Point mutations in an antibody Fv against a nucleoside diphosphate kinase regulator

A lone tryptophan stood out in this site on the nucleoside diphosphate kinase regulator from Hyphomicrobiales, sitting in a strand just ahead of a run of arginine and aspartate. None of these antibodies was made or assayed, so every structure and binding effect here is a prediction.

Target sequence: MKKHVKNPRMPSIVIGETDHERLNNLVFGGAGRLPEISDGLLRELERARVVADVSVPWNVVRMGSTVEYETDTGDARRVTLVFPKDADISEGKISILTPIGTALLGLAAGQTMHWTARDDRQHKLTVLAVTGMS

Starting Fv: VH: QVQLQESGPGLVKPSQTLSLTCSFSGFSLSTFGQGVGWIRQPSGKGLEWLAHIFSDDHKRYNPSLKSRLTISKDTSKNQVSLKITSVTAADTAVYFCARELEPLWVIDSWGQGTLVTVSS VL: DIQMTQSTSSLSASVGDRVTITCRASQSIRGSINWYQQKPGKAVKLLIYWLILLQSGVPSRFSGSGSGTDYTLTISSLQQEDFATYFCQQFYKPSTTFGQGTKLEIK

Here is the predicted structure of the unmutated complex.
């Protein structure tokens, strides 16, 4: 059954044409498809509002964005959202193909996202600032 | 850079409590998503995860050993401790501490390990 | 608990060979797998996380793949420094478990 829809209270993300094309190529490219790591991203891409790159609001997370966010304990974090080949834990470069990477895509400064850690604990993050590719 | 170092008694008698300390630098357990875990390796055998503790004091233990394990942290000293009660020869192993990360769920930096031998 | 099985305990290969190390989970882990390298007298090193992502400083000759219960680590052209024992790890459940290890010996 295909009734396992996304959380009905989550809005569709806004994504630029370039990122949408590149992310679709990532998800559908390559032999052997890896649905177990790409399912969340695929669902977001299928429901996304695709706009011209220049029309993506500057405060919305896109590929290459550096995101400052605050956790439910008030601690600030800074990560850069990247494609898998550019991932680097030590430099805070988080792959789009991780749950946190997928969750960040399309959020705007001021938005809050909930996600479940291991052990079924809920965590909250609030985007504080978004800056472009550096 | 992240560094972790284990310290322990080297030799412990059967039925006693084994106490281990992990001292680390390059990160803090006051930071969300940071954790320290313990993994052991008996001679010539594989790796066995024992426990972890995260910055929010969330703890988890290997179910097969849970009744014997206690993990705790001292955030101000950058230390994590593990106690294993009622040790036997089966607890002889190299003990590692390592950084565990949420939300990535990886064990990205490991200590060098410390050998603990349980013998009379 | 989810058991991780590396059926080959030791594997011999020559420099330049393509090497594949396998790991089977007792249930589907949906790609929730990491790979580690252990050399004698050295700290264990993370190689691959989240099935396919290379840790910083890991050469591109290493890659991961698989789905469901069956996963592989591949070294596309074996180098002398790759002599080590390799472990898989599932993190699908919070009580994480490791495979028994596969020792890669260079002929």
């Amino acid at each position: 059954m295909k009734k396992h829809v996304k959380n009905p209270r989550m809005p569709s993300i806004v994504i630029g044409e370039t990122d949408h094309e590149r992310l679709n190529n990532l998800v559908f490219g390559g032999a052997g498809r890896l649905p177990e790591i790409s399912d969340g991203l695929l669902r977001e891409l299928e429901r996304a509002r695709v706009v011209a790159d220049v029309s993506v609001p500057w405060n919305v997370v896109r590929m290459g964005s550096t995101v400052e966010y605050e956790t439910d304990t008030g601690d600030a974090r800074r990560v850069t959202l990247v494609f898998p080949k550019d991932a680097d834990i030590s430099e805070g470069k988080i792959s789009i193909l991780t749950p946190i990477g997928t969750a960040l895509l399309g959020l705007a400064a001021g938005q809050t996202m909930h996600w479940t850690a291991r052990d079924d604990r809920q965590h909250k993050l609030t985007v504080l600032a978004v800056t472009g590719m550096s | 850079q992240v560094q972790l170092q284990e310290s322990g008694p080297g030799l412990v008698k059967p039925s006693q409590t084994l106490s281990l300390t992990c001292s680390f630098s390059g990160f803090s357990l006051s930071t969300f998503g940071q954790g320290v875990g313990w993994i052991r390796q008996p001679s010539g055998k594989g790796l066995e995860w024992l426990a972890h503790i995260f910055s929010d004091d969330h703890k988890r233990y290997n179910p097969s050993l849970k009744s014997r394990l206690t993990i705790s942290k001292d955030t101000s000293k950058n230390q994590v401790s593990l106690k294993i009660t009622s040790v036997t020869a089966a607890d002889t192993a190299v003990y590692f501490c390592a950084r565990e990360l949420e939300p990535l769920w990886v064990i990205d930096s490991w200590g060098q390990g410390t050998l603990v031998t349980v013998s009379s | 608990d989810i058991q991780m099985t590396q059926s080959t305990s030791s594997l011999s290969a020559s420099v330049g060979d393509r090497v594949t190390i396998t790991c089977r989970a007792s249930q589907s882990i949906r790609g929730s797998i990491n790979w580690y390298q252990q050399k004698p007298g050295k700290a264990v090193k993370l190689l691959i996380y989240w099935l396919i992502l290379l840790q910083s400083g890991v050469p591109s000759r290493f890659s991961g793949s698989g789905s469901g219960t069956d996963y592989t680590l591949t070294i596309s052209s074996l180098q002398q420094e790759d002599f080590a024992t390799y472990f898989c790890q599932q993190f699908y459940k919070p009580s994480t478990t490791f495979g028994q290890g596969t020792k890669l010996e260079i002929k």

H: and L: mark the antibody's heavy and light chains, and residues without a prefix are the target's. Numbering is sequential along each chain. Each candidate was built on, and compared with, the best design so far, called the template.

The first candidate, H:Trp105Phe, shrank a CDR-H3 ring that lay against Ala117 and Arg118. Its predicted grip was about the same as before, and the template stayed. The phenylalanine touched Trp115 and Arg118, while H:Glu102 picked up Ala117 and H:Pro103 lost Ile100. These exchanges may have roughly cancelled.

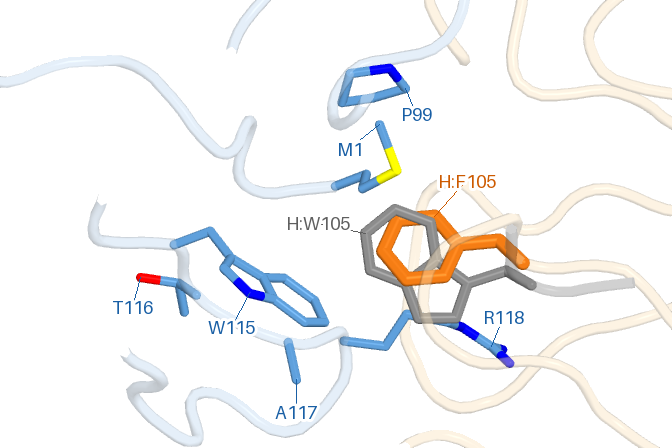
H:Trp105Phe near Trp115, Ala117 and Arg118, with the old side chain gray, the new one orange and target residues blue. Here and below, any dashes link polar atoms that lie close in one sampled model; the text goes by what most predictions agree on, which may be fewer bonds.

L:Arg30Tyr replaced a CDR-L1 arginine that rested on Glu36. The result was a large loss in predicted affinity, so it was dropped. No reliable bound arrangement emerged, leaving no new contacts to interpret. With Glu36 and Asp39 nearby, a flexible positive side chain probably suited this acidic patch better than a neutral ring.

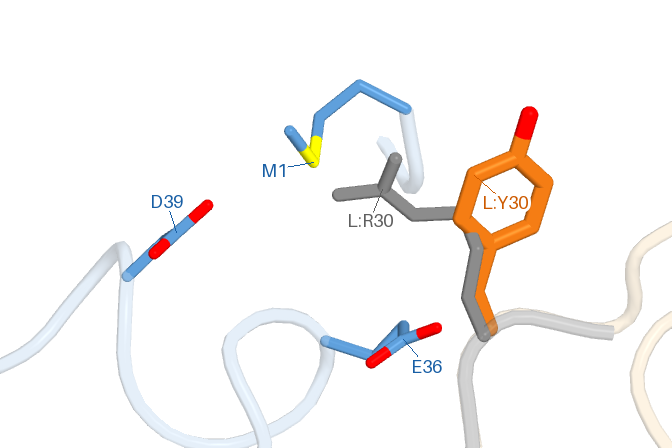
L:Arg30Tyr shown with Glu36 and Asp39.

H:Asp108Phe put an aromatic ring in place of a CDR-H3 aspartate that only grazed Ile89. It was predicted to leave the antibody far less able to bind, and was not kept. The complex could not be modelled with confidence. So faint an original contact does not explain this, though the aspartate may have supported the loop's shape.

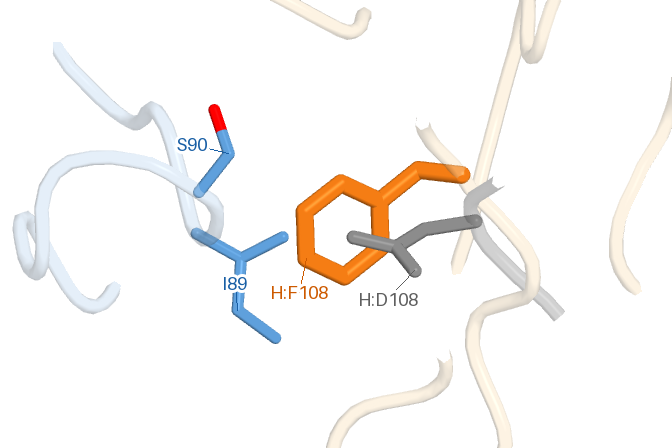
H:Asp108Phe shown with Ile89 and Ser90.

L:Leu53Glu introduced a charge where a CDR-L2 leucine sat against Pro84 and Ser95. The computed binding verdict was strongly unfavorable, and the template stood. There was no trustworthy pose, but a plausible cost was stripping water from a carboxylate in a spot suited to a hydrocarbon side chain.

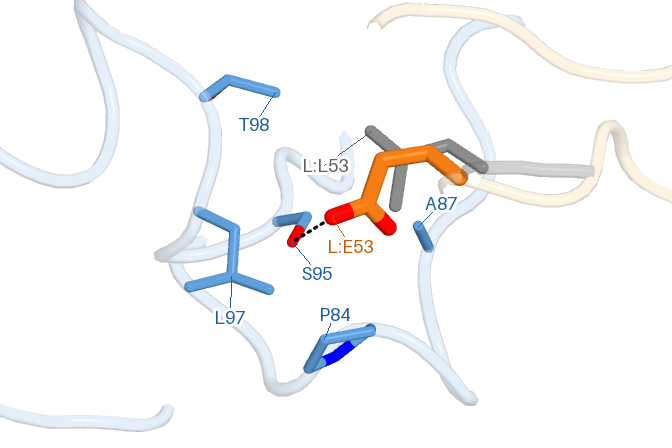
L:Leu53Glu shown with Pro84, Ser95 and Leu97.

H:Asp108Ser tried a small polar residue in place of the aspartate at the edge of Ile89. Following this mutation, the antibody was expected to bind far less tightly, so the aspartate stayed. Its placement on the target was uncertain. Since both serine and phenylalanine fared badly, losing the carboxylate seemed a likelier cause than added bulk.

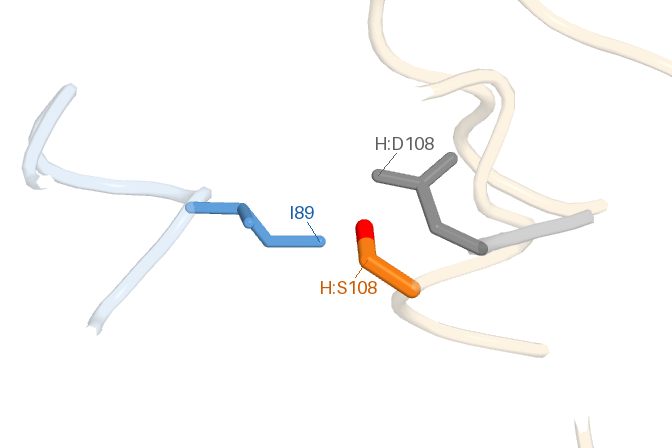
H:Asp108Ser shown with Ile89.

H:Trp105Arg exchanged the ring lying on Ala117 and Arg118 for a positive side chain. Predicted affinity was similar to that of the template, which was retained. The arginine merely brushed Asp119. Meanwhile Arg118 lost L:Pro94 but gained a hydrogen bond from L:Ser32 and contact with L:Trp50, so the light chain may have compensated for the missing ring.

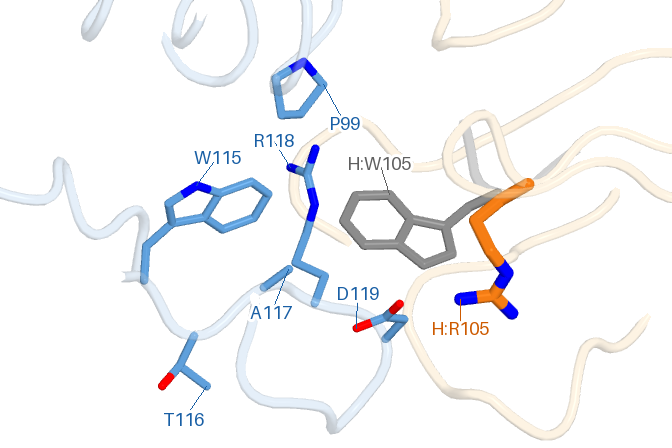
H:Trp105Arg shown with Ala117, Arg118 and Asp119.

H:Leu104Lys altered the neighboring CDR-H3 leucine, which nestled among Ile89, Ile94 and Thr98. The modelled grip was far looser, and the candidate was set aside. It had no dependable binding pose. This largely nonpolar patch presumably offered little to offset the cost of burying a lysine's charge.

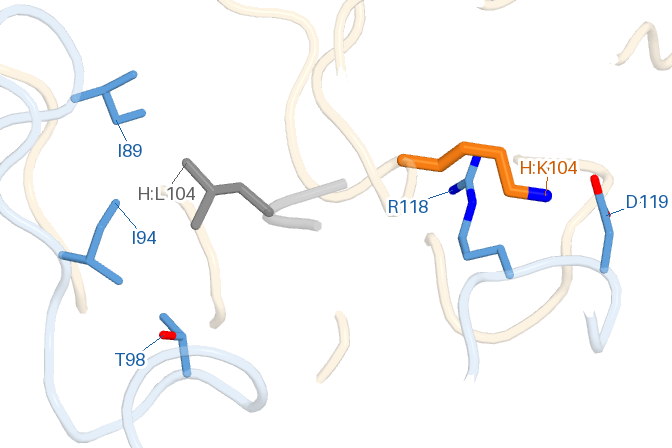
H:Leu104Lys laid onto the earlier design's pose, with Ile89, Ile94 and Thr98.

L:Tyr49Trp enlarged a framework residue that leaned on Ile89. Predicted affinity fell steeply, and the tyrosine was kept. No convincing complex was obtained. The indole may have fitted poorly, or the tyrosine's hydroxyl may have been missed.

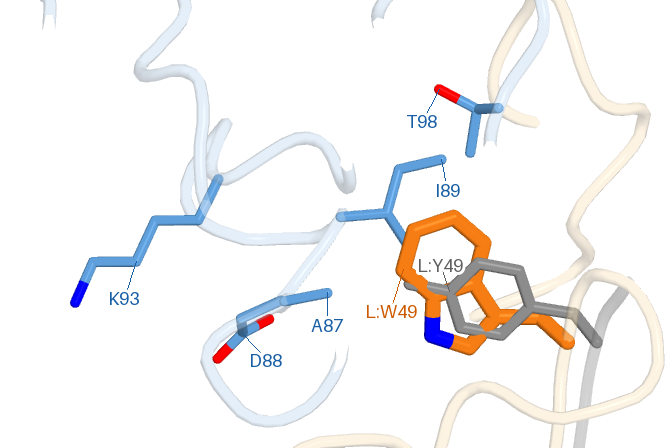
L:Tyr49Trp shown with Ala87, Asp88 and Ile89.

L:Tyr49Phe removed only the hydroxyl from that same ring beside Ile89. The antibody was predicted to be much less able to bind, and the template was unchanged. Again the pose was unresolved. Both replacements lacked the hydroxyl, which suggested that it mattered, although the tyrosine showed no hydrogen bond to the target that would explain why.

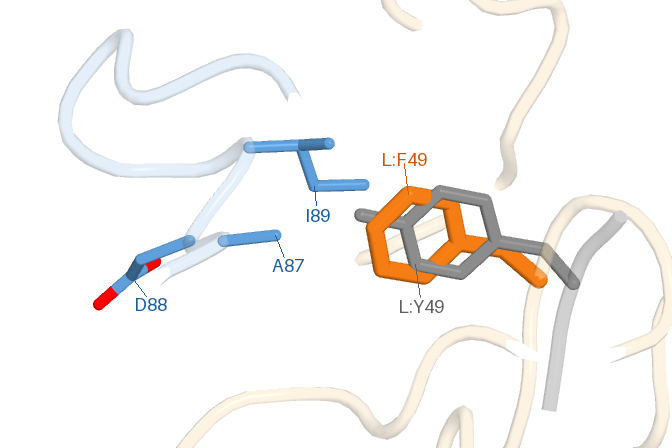
L:Tyr49Phe shown with Ala87, Asp88 and Ile89.

L:Leu53Ile moved the branch point of the CDR-L2 side chain touching Pro84 and Ser95. The computed binding verdict was favorable, and this became the template. The isoleucine kept Ser95 but not Pro84. Elsewhere, L:Ile52 reached Leu97, L:Ser56 hydrogen-bonded to Asp88, and H:Trp105 met Pro99. Changing shape while staying hydrophobic may have let the surrounding loops settle better.

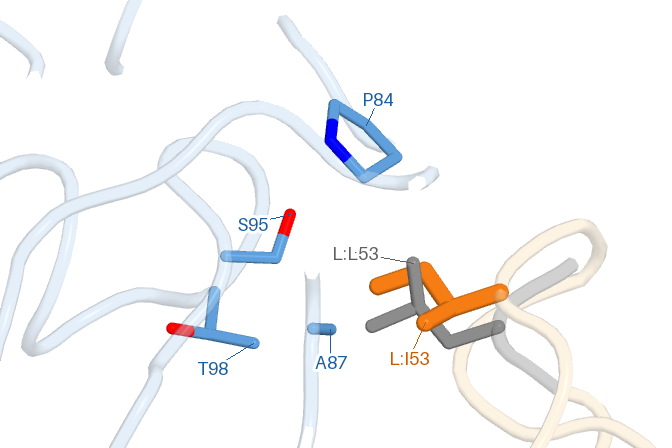
L:Leu53Ile shown with Pro84, Ala87 and Ser95.

On that template, L:Ser32Lys lengthened a CDR-L1 residue that had no consistent contact with the target. With this mutation the antibody was expected to bind more tightly, and it was carried forward too. The lysine only skimmed Glu36 and Ile37. However, H:Pro103 gained a backbone-to-backbone hydrogen bond with Ile100, H:Glu102 hydrogen-bonded to His123, and L:Trp50 reached Leu97, while L:Ile53 lost Ser95 and L:Ser56 lost its bond to Asp88. Extra positive charge near Glu36 could have helped, as could the wider adjustment.

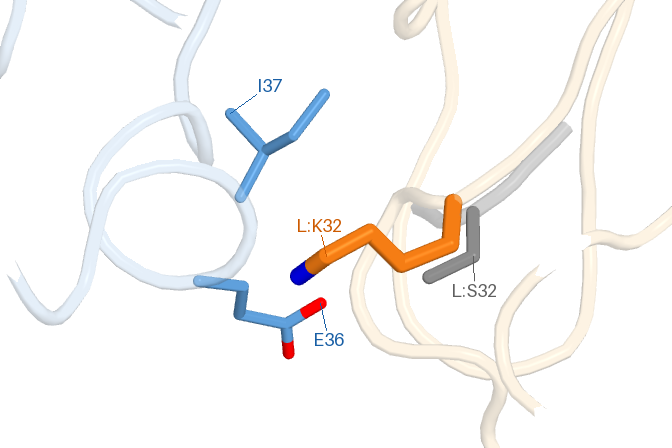
L:Ser32Lys shown with Glu36 and Ile37.

H:Asp56Glu added a methylene to the CDR-H2 aspartate that formed a salt bridge with Arg121. Predicted affinity was lower than the template's, so the mutation was discarded. The glutamate lost the bridge and just grazed Thr73. L:Gly31 gained a backbone hydrogen bond to Glu36, but H:Thr31 came off Arg77, H:Phe32 off Trp115, and H:Glu102 off Ala117. The charge was unchanged, so the longer reach probably disturbed the heavy chain's fit.

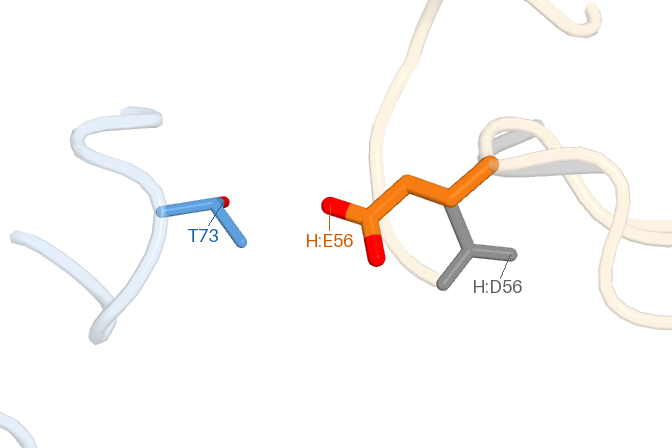
H:Asp56Glu near Thr73, with the old binder laid onto the new pose.

L:Trp50Phe trimmed the CDR-L2 ring covering Ile37, Leu97, Thr98 and Pro99. The modelled grip was neither clearly tighter nor looser, and the tryptophan stayed. Phenylalanine reached the same residues, while L:Ile53 shifted to Ser95 from Pro84, which it touched in this template, and L:Arg30 no longer rested on Glu36. The smaller ring apparently covered this surface well enough.

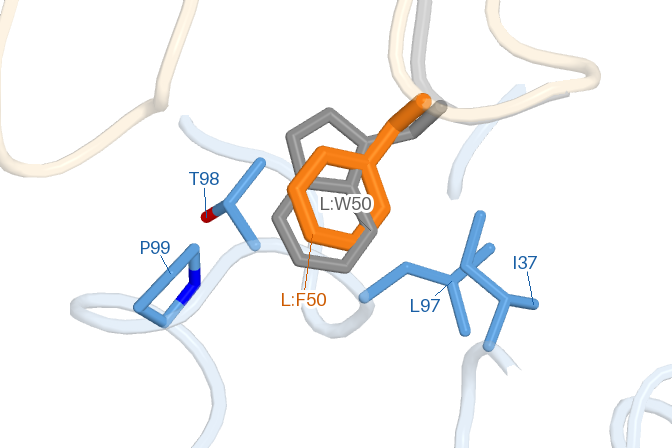
L:Trp50Phe shown with Ile37, Leu97, Thr98 and Pro99.

H:Gln34Met replaced a CDR-H1 glutamine that made no lasting target contact. It brought a gain in predicted affinity and became the template. The methionine came only marginally into contact with Arg77, while H:Glu102 lost Ala117 and its hydrogen bond to His123, and L:Pro94 lost Asp119. These contacts do not account for the gain. Better packing within the antibody is one possibility.

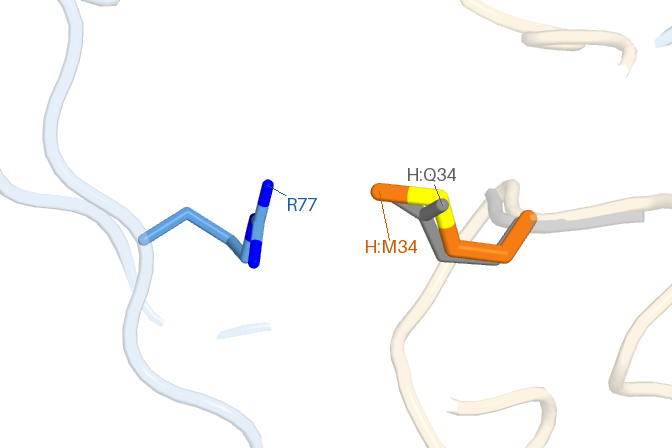
H:Gln34Met shown with Arg77.

The best design overall was H:Gln34Met/L:Ser32Lys/L:Leu53Ile. It was predicted to bind far better than the starting Fv, and its interface was modelled with confidence.

Final Fv: VH: QVQLQESGPGLVKPSQTLSLTCSFSGFSLSTFGMGVGWIRQPSGKGLEWLAHIFSDDHKRYNPSLKSRLTISKDTSKNQVSLKITSVTAADTAVYFCARELEPLWVIDSWGQGTLVTVSS VL: DIQMTQSTSSLSASVGDRVTITCRASQSIRGKINWYQQKPGKAVKLLIYWLIILQSGVPSRFSGSGSGTDYTLTISSLQQEDFATYFCQQFYKPSTTFGQGTKLEIK

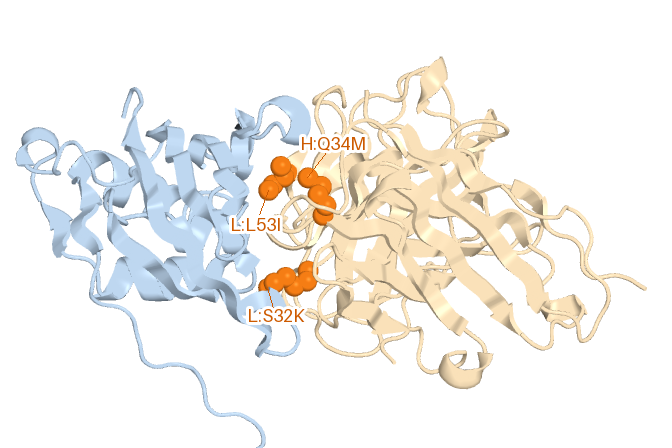
The whole final complex, with the target pale blue, the antibody pale orange and the H:Gln34Met/L:Ser32Lys/L:Leu53Ile side chains as orange spheres.

For this target, the predictions favored a hydrophobic center with matched charges on either side. In the center, H:Leu104 sat against Ile89, Ile94 and Thr98, with L:Tyr49 also on Ile89. Either tryptophan or phenylalanine served at L:50, and isoleucine was preferred at L:53, ending up against Pro84 and Leu97. H:Phe32 and H:Pro103 covered Trp115, though neither was varied.

On one side, the predictions favored the positive charges of L:Arg30, which finished in a salt bridge with Asp39, and L:Lys32, near Glu36. On the other they favored the short acid H:Asp56 opposite Arg121, alongside the unvaried bridge from H:Arg60 to Asp119. H:Asp108 and H:Met34 were preferred despite making little contact, while H:105 tolerated both a smaller ring and arginine.

The predictions argued against putting charge at H:104 or L:53, trading L:Arg30 for a neutral ring, lengthening H:Asp56, removing the acid at H:108, or treating other aromatics as substitutes for L:Tyr49.